The target was bacterial holo-[acyl-carrier-protein] synthase.

Target sequence: MIVGLGIDVARVDRIEDYLNRFGDRFIARVCTESEQREAARYSHTKSKANHLAGRIAAKEAASKALGTGFSGGVSWKDFEIVRQAGGCPLLRATGVAAQKMSQRGVSNVVLSISHDGGIAAAVVVFEGE

Starting antibody Fv, numbered sequentially along each chain (H: heavy, L: light; target residues carry no prefix): VH: QVQLQQSGPGLVKPSQTLSLTCAISGDSNSLRTHEWNWIRQSPSRGLEWLGRIYPFLGWKNDYALSVKSRITINPDTSKNQFSLQLNSVTPEDTAVYYCARDADDDPDVFGIWGQGTLVTVSS VL: DIQMTQSPSSLSASVGDRVTITCRASQTVRSYLAWYQQKPGKAPKLLIYAASTLQSGVPSRFSGSGSGTDFTLTISSLQPEDFATYYCQQAWNPPTFGQGTKVEIK

Computed backbone of the complex, before any changes:
Amino acid sequence: MIVGLGIDVARVDRIEDYLNRFGDRFIARVCTESEQREAARYSHTKSKANHLAGRIAAKEAASKALGTGFSGGVSWKDFEIVRQAGGCPLLRATGVAAQKMSQRGVSNVVLSISHDGGIAAAVVVFEGE
Amino acid sequence: QVQLQQSGPGLVKPSQTLSLTCAISGDSNSLRTHEWNWIRQSPSRGLEWLGRIYPFLGWKNDYALSVKSRITINPDTSKNQFSLQLNSVTPEDTAVYYCARDADDDPDVFGIWGQGTLVTVSS
Amino acid sequence: DIQMTQSPSSLSASVGDRVTITCRASQTVRSYLAWYQQKPGKAPKLLIYAASTLQSGVPSRFSGSGSGTDFTLTISSLQPEDFATYYCQQAWNPPTFGQGTKVEIK
């Protein structure tokens, strides 16, 4: 049974602008340590911005699926996008986000990310009983 | 010239909600172009960043771990203000509370500060 | 969170003295370090950001140096208006402050 659904889009050019202005501190603000290490593998700002736009859209979509946005103690780092072998993204939750997901009976999370035309889009589905 | 003016009660009972407002004057558009912080200071803990609200793909919040479960920071664009709510206060929340805007060249330092509000939590 | 430790906790000095305050981070903050001055009953005032960049309107007798974990604020010739408490703040993430260094009249 679907207990939450979220979709978000993020413009790569806006992420690139933030990277140009704030650099590594922007990444440290929104990304877990594991995500920061992955982002560091992109040497050019535009490719790094494209990668991060997907991650940011995914976290925004997850916060919408939860129904909280980034409020009530839910923060960027409560969500982590993990790349499986073969490149398929998974979403993990910790902290307040995980607590709220458990309270709603979430047992499984499905994530899809796509890029086209300078836009990253993400869909998050929470499943449970 | 941007100035921050704080308002709110100076005495709050334990278990209640501490609520403060910071009004921005001197630039009616700066709320959407800068980052807005709450910082408190007590003799025992010194200066302590509590959280911020900032415009990044809509309004976003970051909160310090120590208060994350109890804090809310909201913008009020129609009044050019932002607010702090801290729930379930104890005497350990007694402090001088400051609002602050980021510095022009560094979003993670505090270039403009409000005047400060002493909030005492006591029965 | 990154813990910031200042040294000394207080010092006594005379007008004209060279004053040095140090700040140590529990892990690297690169050059993302700020210094503030606070006088009694007033909000902190930003002096230096990015370890060594002087905020507009701050006298040139103030300077900052360091990177990584070790940082220094120097006042080259102490003036009467410089008797205050000084705080460092790491600007990496999330912001945290040192405990302060009080500079008093000898």
């Amino acid at each position: 049974m679907i207990v939450g659904l979220g979709i978000d889009v993020a413009r790569v050019d806006r992420i690139e602008d933030y990277l140009n202005r704030f650099g590594d501190r922007f990444i440290a603000r929104v990304c877990t340590e594991s995500e920061q290490r992955e982002a560091a593998r992109y040497s050019h700002t535009k490719s790094k911005a494209n990668h991060l736009a997907g991650r940011i859209a995914a976290k925004e979509a997850a916060s919408k699926a939860l129904g909280t946005g980034f409020s009530g103690g839910v923060s960027w780092k409560d969500f982590e996008i993990v790349r499986q072998a073969g490149g398929c993204p998974l979403l993990r939750a910790t902290g307040v986000a995980a607590q709220k997901m458990s309270q709603r009976g979430v047992s499984n999370v499905v994530l899809s990310i796509s890029h086209d035309g300078g836009i990253a889009a993400a869909v998050v589905v929470f499943e449970g009983e | 010239q941007v100035q921050l003016q704080q308002s709110g009660p100076g005495l709050v009972k334990p278990s209640q909600t501490l609520s403060l407002t910071c009004a921005i004057s001197g630039d009616s558009n700066s709320l959407r172009t800068h980052e807005w912080n709450w910082i408190r200071q007590s003799p025992s803990r010194g200066l302590e960043w509590l959280g911020r609200i900032y415009p990044f793909l809509g309004w976003k919040n970051d909160y310090a771990l120590s208060v994350k479960s109890r804090i809310t920071i909201n913008p009020d664009t129609s009044k050019n203000q932002f607010s702090l709510q801290l729930n379930s206060v104890t005497p350990e929340d007694t402090a001088v509370y400051y609002c602050a805007r980021d510095a022009d060249d560094d979003p993670d330092v505090f270039g403009i500060w409000g005047q400060g509000t002493l909030v005492t939590v006591s029965s | 969170d990154i813990q910031m430790t200042q040294s000394p906790s207080s010092l006594s000095a005379s007008v004209g003295d060279r004053v040095t305050i140090t700040c140590r981070a529990s892990q690297t903050v690169r050059s993302y370090l700020a210094w503030y001055q606070q006088k009694p009953g007033k909000a902190p005032k930003l002096l230096i950001y990015a370890a060594s960049t002087l905020q507009s309107g701050v006298p040139s007798r103030f300077s900052g140096s360091g990177s990584g974990t070790d940082f220094t604020l120097t006042i080259s010739s102490l003036q009467p208006e410089d008797f205050a408490t000084y705080y460092c703040q790491q600007a990496w993430n999330p912001p945290t402050f040192g405990q302060g260094t009080k500079v008093e009249i000898k």

All structures and binding outcomes described here were predicted by computation, and none came from an assay.

## Candidate 1

L:R30N made predicted binding little different. In CDR-L1, L:Arg30 had formed a salt bridge with the target's Asp24, whereas the shorter, neutral asparagine found no lasting partner. That bridge therefore seemed to contribute little. The starting design remained the template, the best design so far and the basis for the next candidate.

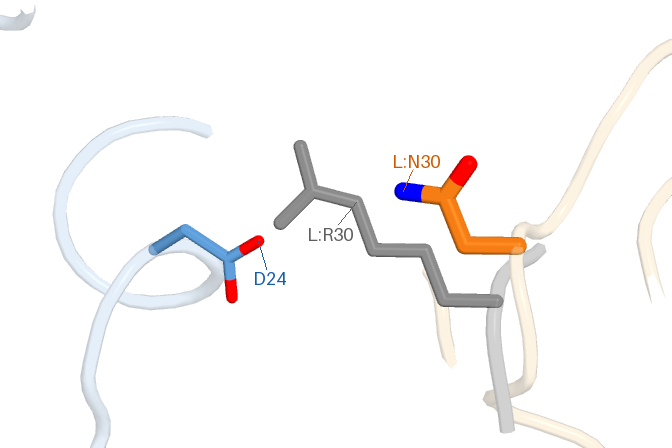
L:R30N near Asp24, with the old side chain in gray, the new one in orange and the target in blue. Only one of the repeated predictions is pictured each time, with dashes for its possible hydrogen bonds; the text goes by what most predictions agree on, which may be fewer bonds.

## Candidate 2

Adopting H:R52K, H:D108R and L:N93S resulted in a large predicted loss of binding. All three original residues had met the target's Arg29. H:Arg52 lay against it, H:Asp108 formed salt bridges with it and Arg25, and L:Asn93 touched it while hydrogen bonding to the Ala28 backbone.

The variant could not be placed reliably, so its contacts were unknown. Turning an acid into a base beside two target arginines plausibly caused repulsion, although the other substitutions may have shared the blame. None was kept.

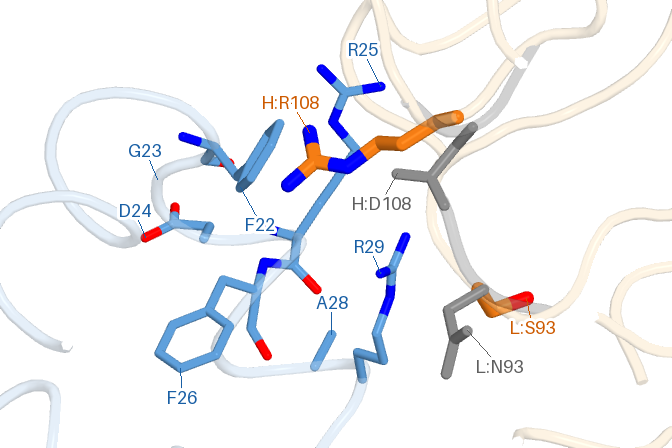
H:D108R and L:N93S laid onto the template's pose, near target residues including Arg25, Ala28 and Arg29.

## Candidate 3

The variant carrying H:H34R, H:P55V and H:P107R was a stronger predicted binder than the template. Neither histidine nor arginine at H:34 in CDR-H1 made a steady contact, and H:Val55 only grazed Tyr18, as proline had. In CDR-H3, H:Arg107 preserved the packing on Phe22 but brought its positive charge near the target's Arg21.

Next door, H:Asp108 gained packing against Arg25. Replacing two conformationally restricted prolines may have let the loops settle differently, but no single substitution could be credited. This candidate became the template.

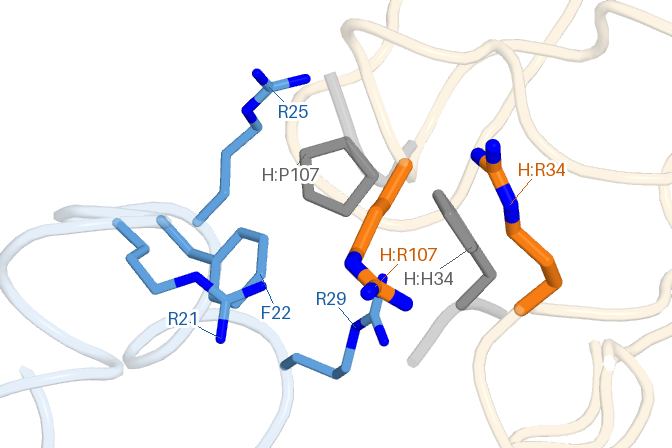
H:P107R and H:H34R, shown with the target's Arg21, Phe22, Arg25 and Arg29.

## Candidate 4

Computed affinity after H:W59Y and L:N93D was sharply reduced. In the template, H:Trp59 only brushed Phe70, while L:Asn93 in CDR-L3 rested on Ala28 and hydrogen bonded to Lys77. No dependable complex emerged for the variant. The old contacts did not explain so large a loss, since an aspartate near a lysine might have seemed favorable. Both substitutions were dropped.

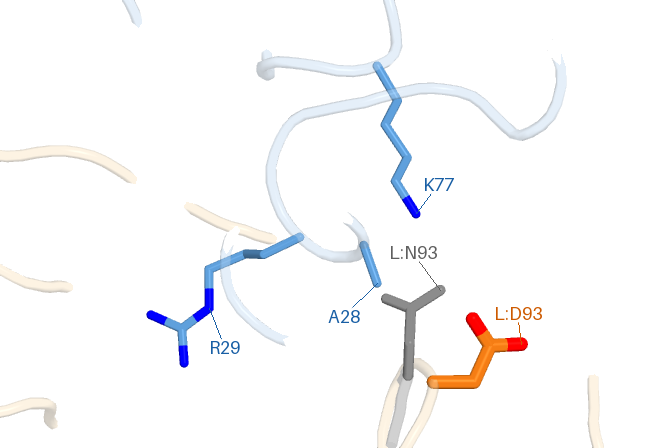
L:N93D superimposed on the template's pose beside the target's Ala28, Arg29 and Lys77.

## Candidate 5

After H:F56L, H:R107T and H:D108W, the binder was expected to hold the target far more loosely. H:Phe56 in CDR-H2 had nestled among Ile15, Tyr18, Phe26, Ile56 and Trp76, a hydrophobic cluster on the target's helices. H:Arg107 had lain against Phe22, and H:Asp108 had paired with Arg25 and Arg29.

The new binding mode was uncertain. Poorer filling of the cluster and removal of the acid were both plausible causes, and the template stayed as it was.

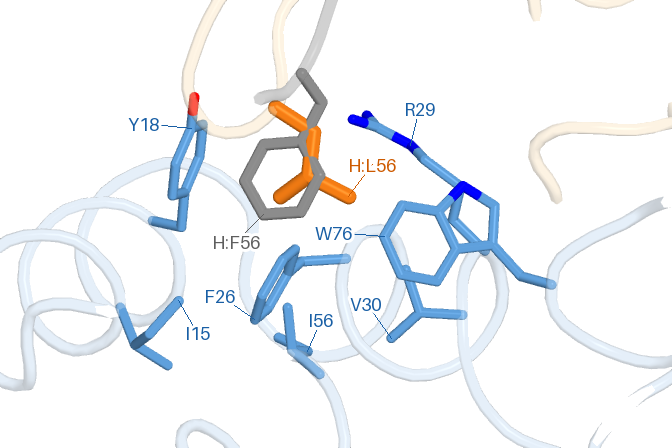
H:F56L among target residues including Ile15, Tyr18, Phe26, Ile56 and Trp76.

## Candidate 6

According to the model, H:L57I with L:R30K likely enhanced binding. H:Leu57 in CDR-H2 had only skimmed Arg14, Ile56 and Glu60, whereas isoleucine, which branches closer to the backbone, packed against Arg14. L:Lys30 retained the positive charge and the salt bridge to Asp24. Elsewhere, H:Arg107 gained packing on Arg29. A closer fit may have accounted for the gain, though the two substitutions were not tested separately. Both entered the template.

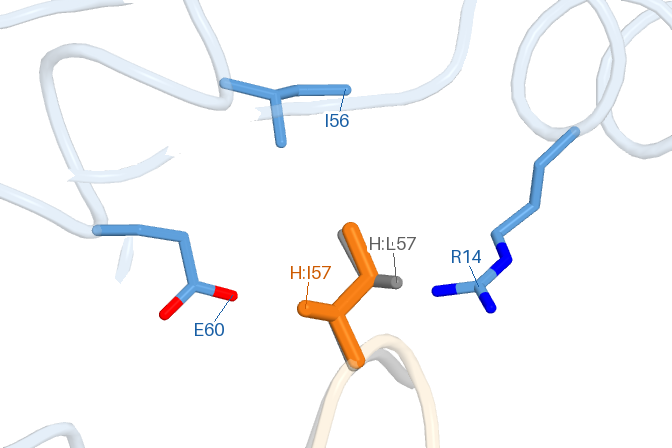
H:L57I beside the target's Arg14, Ile56 and Glu60.

## Candidate 7

H:R52E and H:R107I made predicted binding much weaker. Both binder arginines had packed against the target's Arg29 despite sharing its charge, and H:Arg107 had also touched Phe22. Removing that repulsion looked helpful on paper, yet the variant had no convincing placement. Arginines can stack through their flat guanidinium groups, especially with acids nearby, so their packing may have outweighed the electrostatic cost. The pair was discarded.

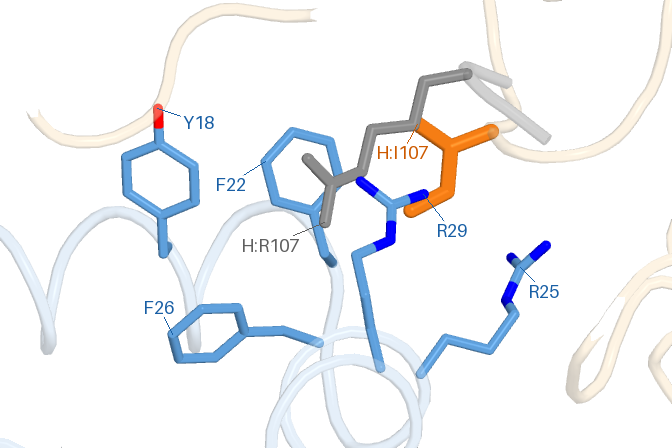
H:R107I with the target's Tyr18, Phe22, Arg25, Phe26 and Arg29.

## Candidate 8

When the binder took on H:D108E, the result was essentially no change in computed binding. Aspartate at this CDR-H3 position had formed salt bridges with both Arg25 and Arg29. Glutamate, one methylene longer, bridged only to Arg29 but still lay against Arg25, and L:Asn93 gained packing on Ala28. Either acid appeared to suit this basic patch. The template kept aspartate.

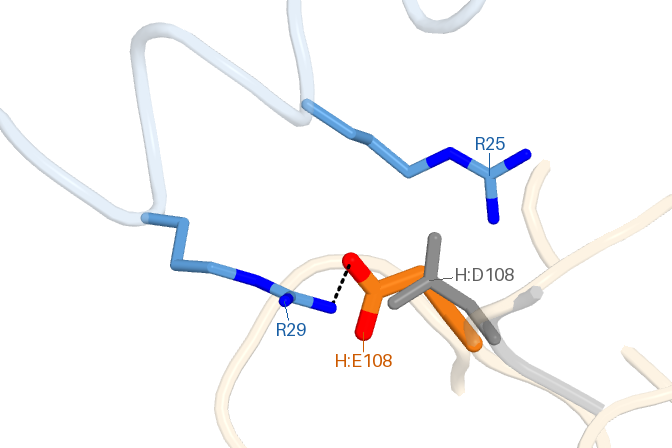
H:D108E next to the target's Arg25 and Arg29.

## Candidate 9

As a variant of the template, H:F56V was a far weaker predicted binder. Phenylalanine had contacted Ile15, Tyr18, Phe26, Ile56 and Trp76, and with valine the antibody could no longer be positioned with confidence. Because this substitution came alone, it showed that hydrophobic character was not enough here. Valine presumably lacked the reach and broad aromatic face needed to fill the cluster. H:Phe56 was retained.

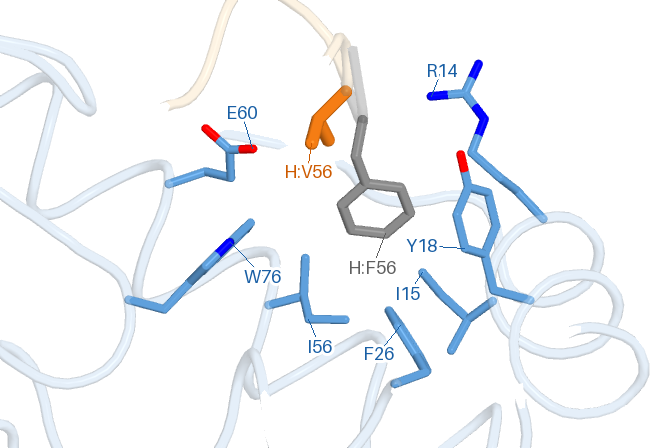
H:F56V laid onto the template's pose among target residues including Ile15, Tyr18, Phe26, Ile56 and Trp76.

## Candidate 10

Predicted affinity after H:K60L and L:W92K was greatly reduced. In CDR-H2, leucine preserved the packing of H:Lys60 on Phe70 and Trp76 but could not replace its salt bridge to the target's Glu60. In CDR-L3, L:Trp92 had covered Asp24, Arg25 and Ala28, whereas lysine made no persistent contact.

The packing of H:Arg52 on Arg29 and of H:Tyr63 on Gly73 also disappeared, as did the hydrogen bond from H:Tyr54 to Trp76, while H:Arg107 came near the like-charged Arg21. These changes suggested a wider shift in the interface. Neither substitution was carried forward.

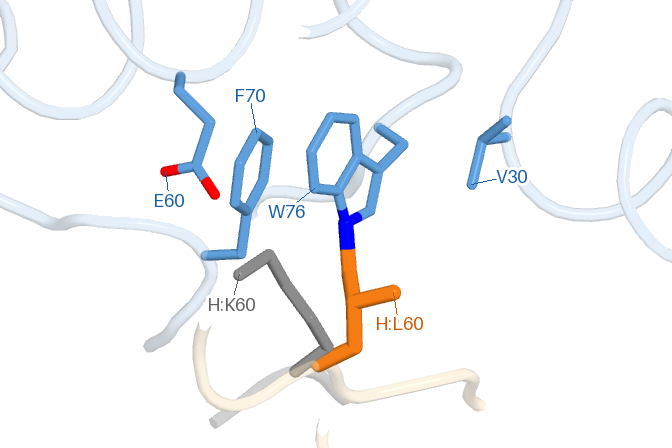
H:K60L with the target's Val30, Glu60, Phe70 and Trp76.

## Candidate 11

After H:I57G, the binder was modelled as holding the target more tightly than the template did. Isoleucine had packed against Arg14, and glycine hardly reached it, so the contacts did not explain the gain. Glycine permits backbone angles that other residues resist, which may have eased CDR-H2 next to H:Phe56. This candidate became the template.

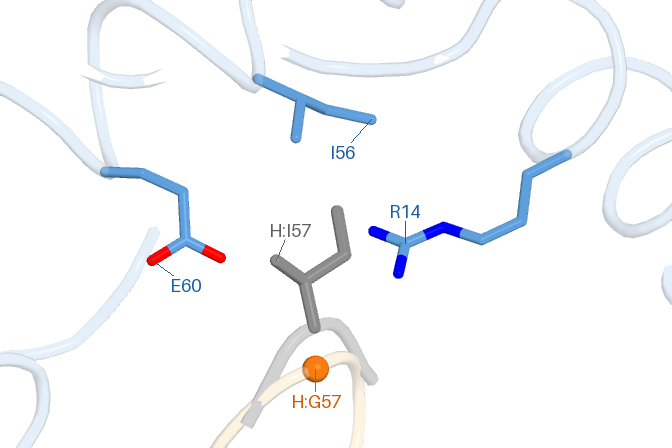
H:I57G near the target's Arg14, Ile56 and Glu60.

## Candidate 12

By the model's account, L:Y32Q likely diminished binding by a wide margin. L:Tyr32 in CDR-L1 had hydrogen bonded to Asp24 and lain across both Asp24 and Arg25. Glutamine engaged only Arg25, through packing and a hydrogen bond. In addition, H:Arg52 lost its packing on Arg29, and H:Asp108 its packing on Arg25. The rigid ring probably helped to seat this helix in a way that a flexible amide could not. The tyrosine stayed.

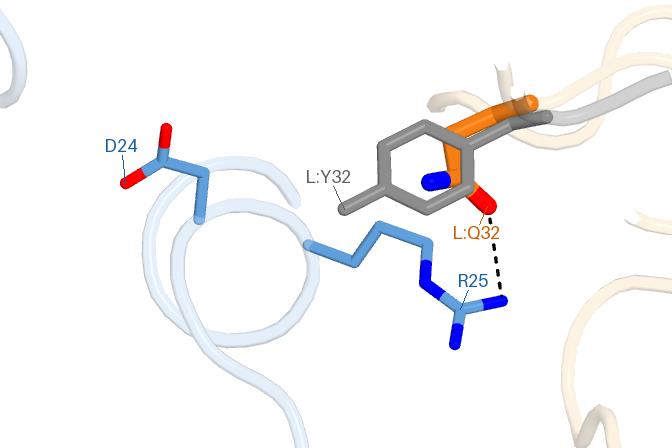
L:Y32Q beside the target's Asp24 and Arg25.

## Candidate 13

H:R52V, H:F56Q and L:K30H made computed binding far weaker. The replaced residues had supplied, respectively, packing on Arg29, a ring in the hydrophobic cluster and a salt bridge to Asp24. No trustworthy structure was obtained for the variant. A penalty for putting polar glutamine in the cluster would fit the lesson of H:F56V, but the three effects could not be separated. The template was unchanged.

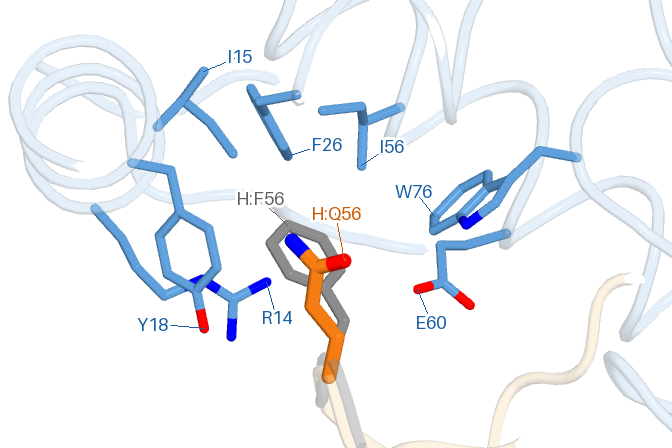
H:F56Q superimposed on the template's pose, with target residues including Tyr18, Phe26, Ile56 and Trp76.

## Candidate 14

Taking on H:R34H and H:R107P brought a large loss of predicted binding. Both restored starting residues. Position H:34 still had no stable partner, and proline at H:107 touched Phe22 as arginine had, so the local contacts offered no explanation. Farther away, H:Asn61 lost its hydrogen bond to the Val74 backbone. At least one of the two arginines appeared to matter, perhaps through loop shape, and both were kept.

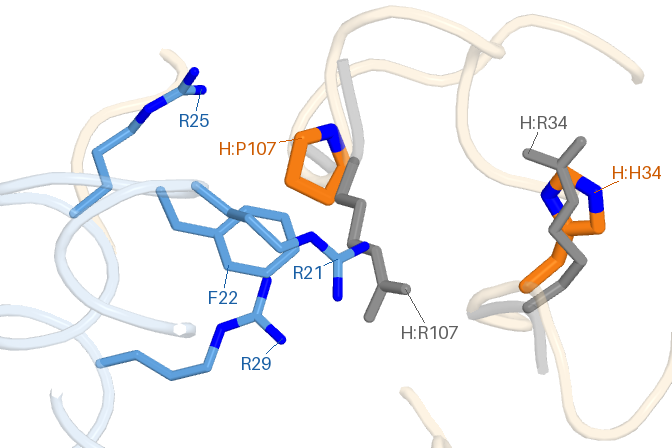
H:R107P and H:R34H, shown with the target's Arg21, Phe22, Arg25 and Arg29.

## What the predictions favored

Candidate 11 was the best design overall. It carried H:H34R, H:P55V, H:L57G, H:P107R and L:R30K, and was predicted to bind far better than the starting antibody, with a confidently modelled interface.

Final sequence: VH: QVQLQQSGPGLVKPSQTLSLTCAISGDSNSLRTREWNWIRQSPSRGLEWLGRIYVFGGWKNDYALSVKSRITINPDTSKNQFSLQLNSVTPEDTAVYYCARDADDDRDVFGIWGQGTLVTVSS VL: DIQMTQSPSSLSASVGDRVTITCRASQTVKSYLAWYQQKPGKAPKLLIYAASTLQSGVPSRFSGSGSGTDFTLTISSLQPEDFATYYCQQAWNPPTFGQGTKVEIK

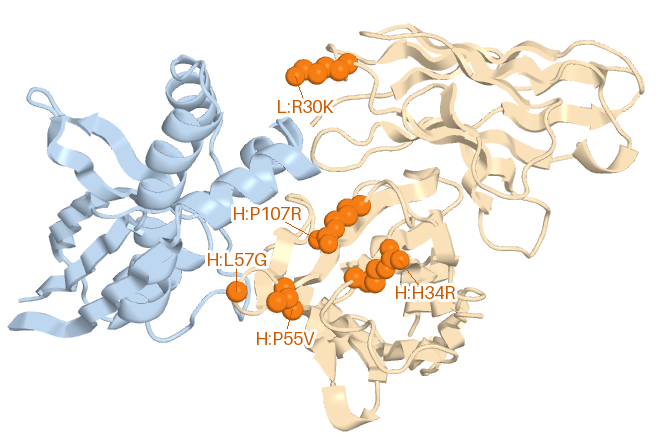
The final complex, with the target in pale blue, the binder in pale orange and the side chains that differ from the start as orange spheres.

The predictions favored aromatic rings on two surfaces. Phenylalanine at H:56 filled the cluster of Tyr18, Phe26, Ile56 and Trp76, and tyrosine at L:32 covered Asp24 and Arg25. Single substitutions supported both, while the case for tryptophan at L:92 rested on a paired change.

They also favored complementary charges. H:Glu35, H:Asp106 and either acid at H:108 faced the Arg25 and Arg29 patch, while H:Lys60 and H:Lys68 met Glu60 and Asp78, although only H:108 was varied alone. Glycine was preferred to isoleucine at H:57, arginines at H:34 and H:107 were favored as a pair, and L:30 tolerated losing its charge.

The changes to avoid, by these predictions, were shrinking H:Phe56 and replacing the ring of L:Tyr32 with an amide. Every candidate that removed the acid at H:108 or replaced H:Arg52, H:Arg107 or L:Asn93 also fared much worse, though always alongside other substitutions.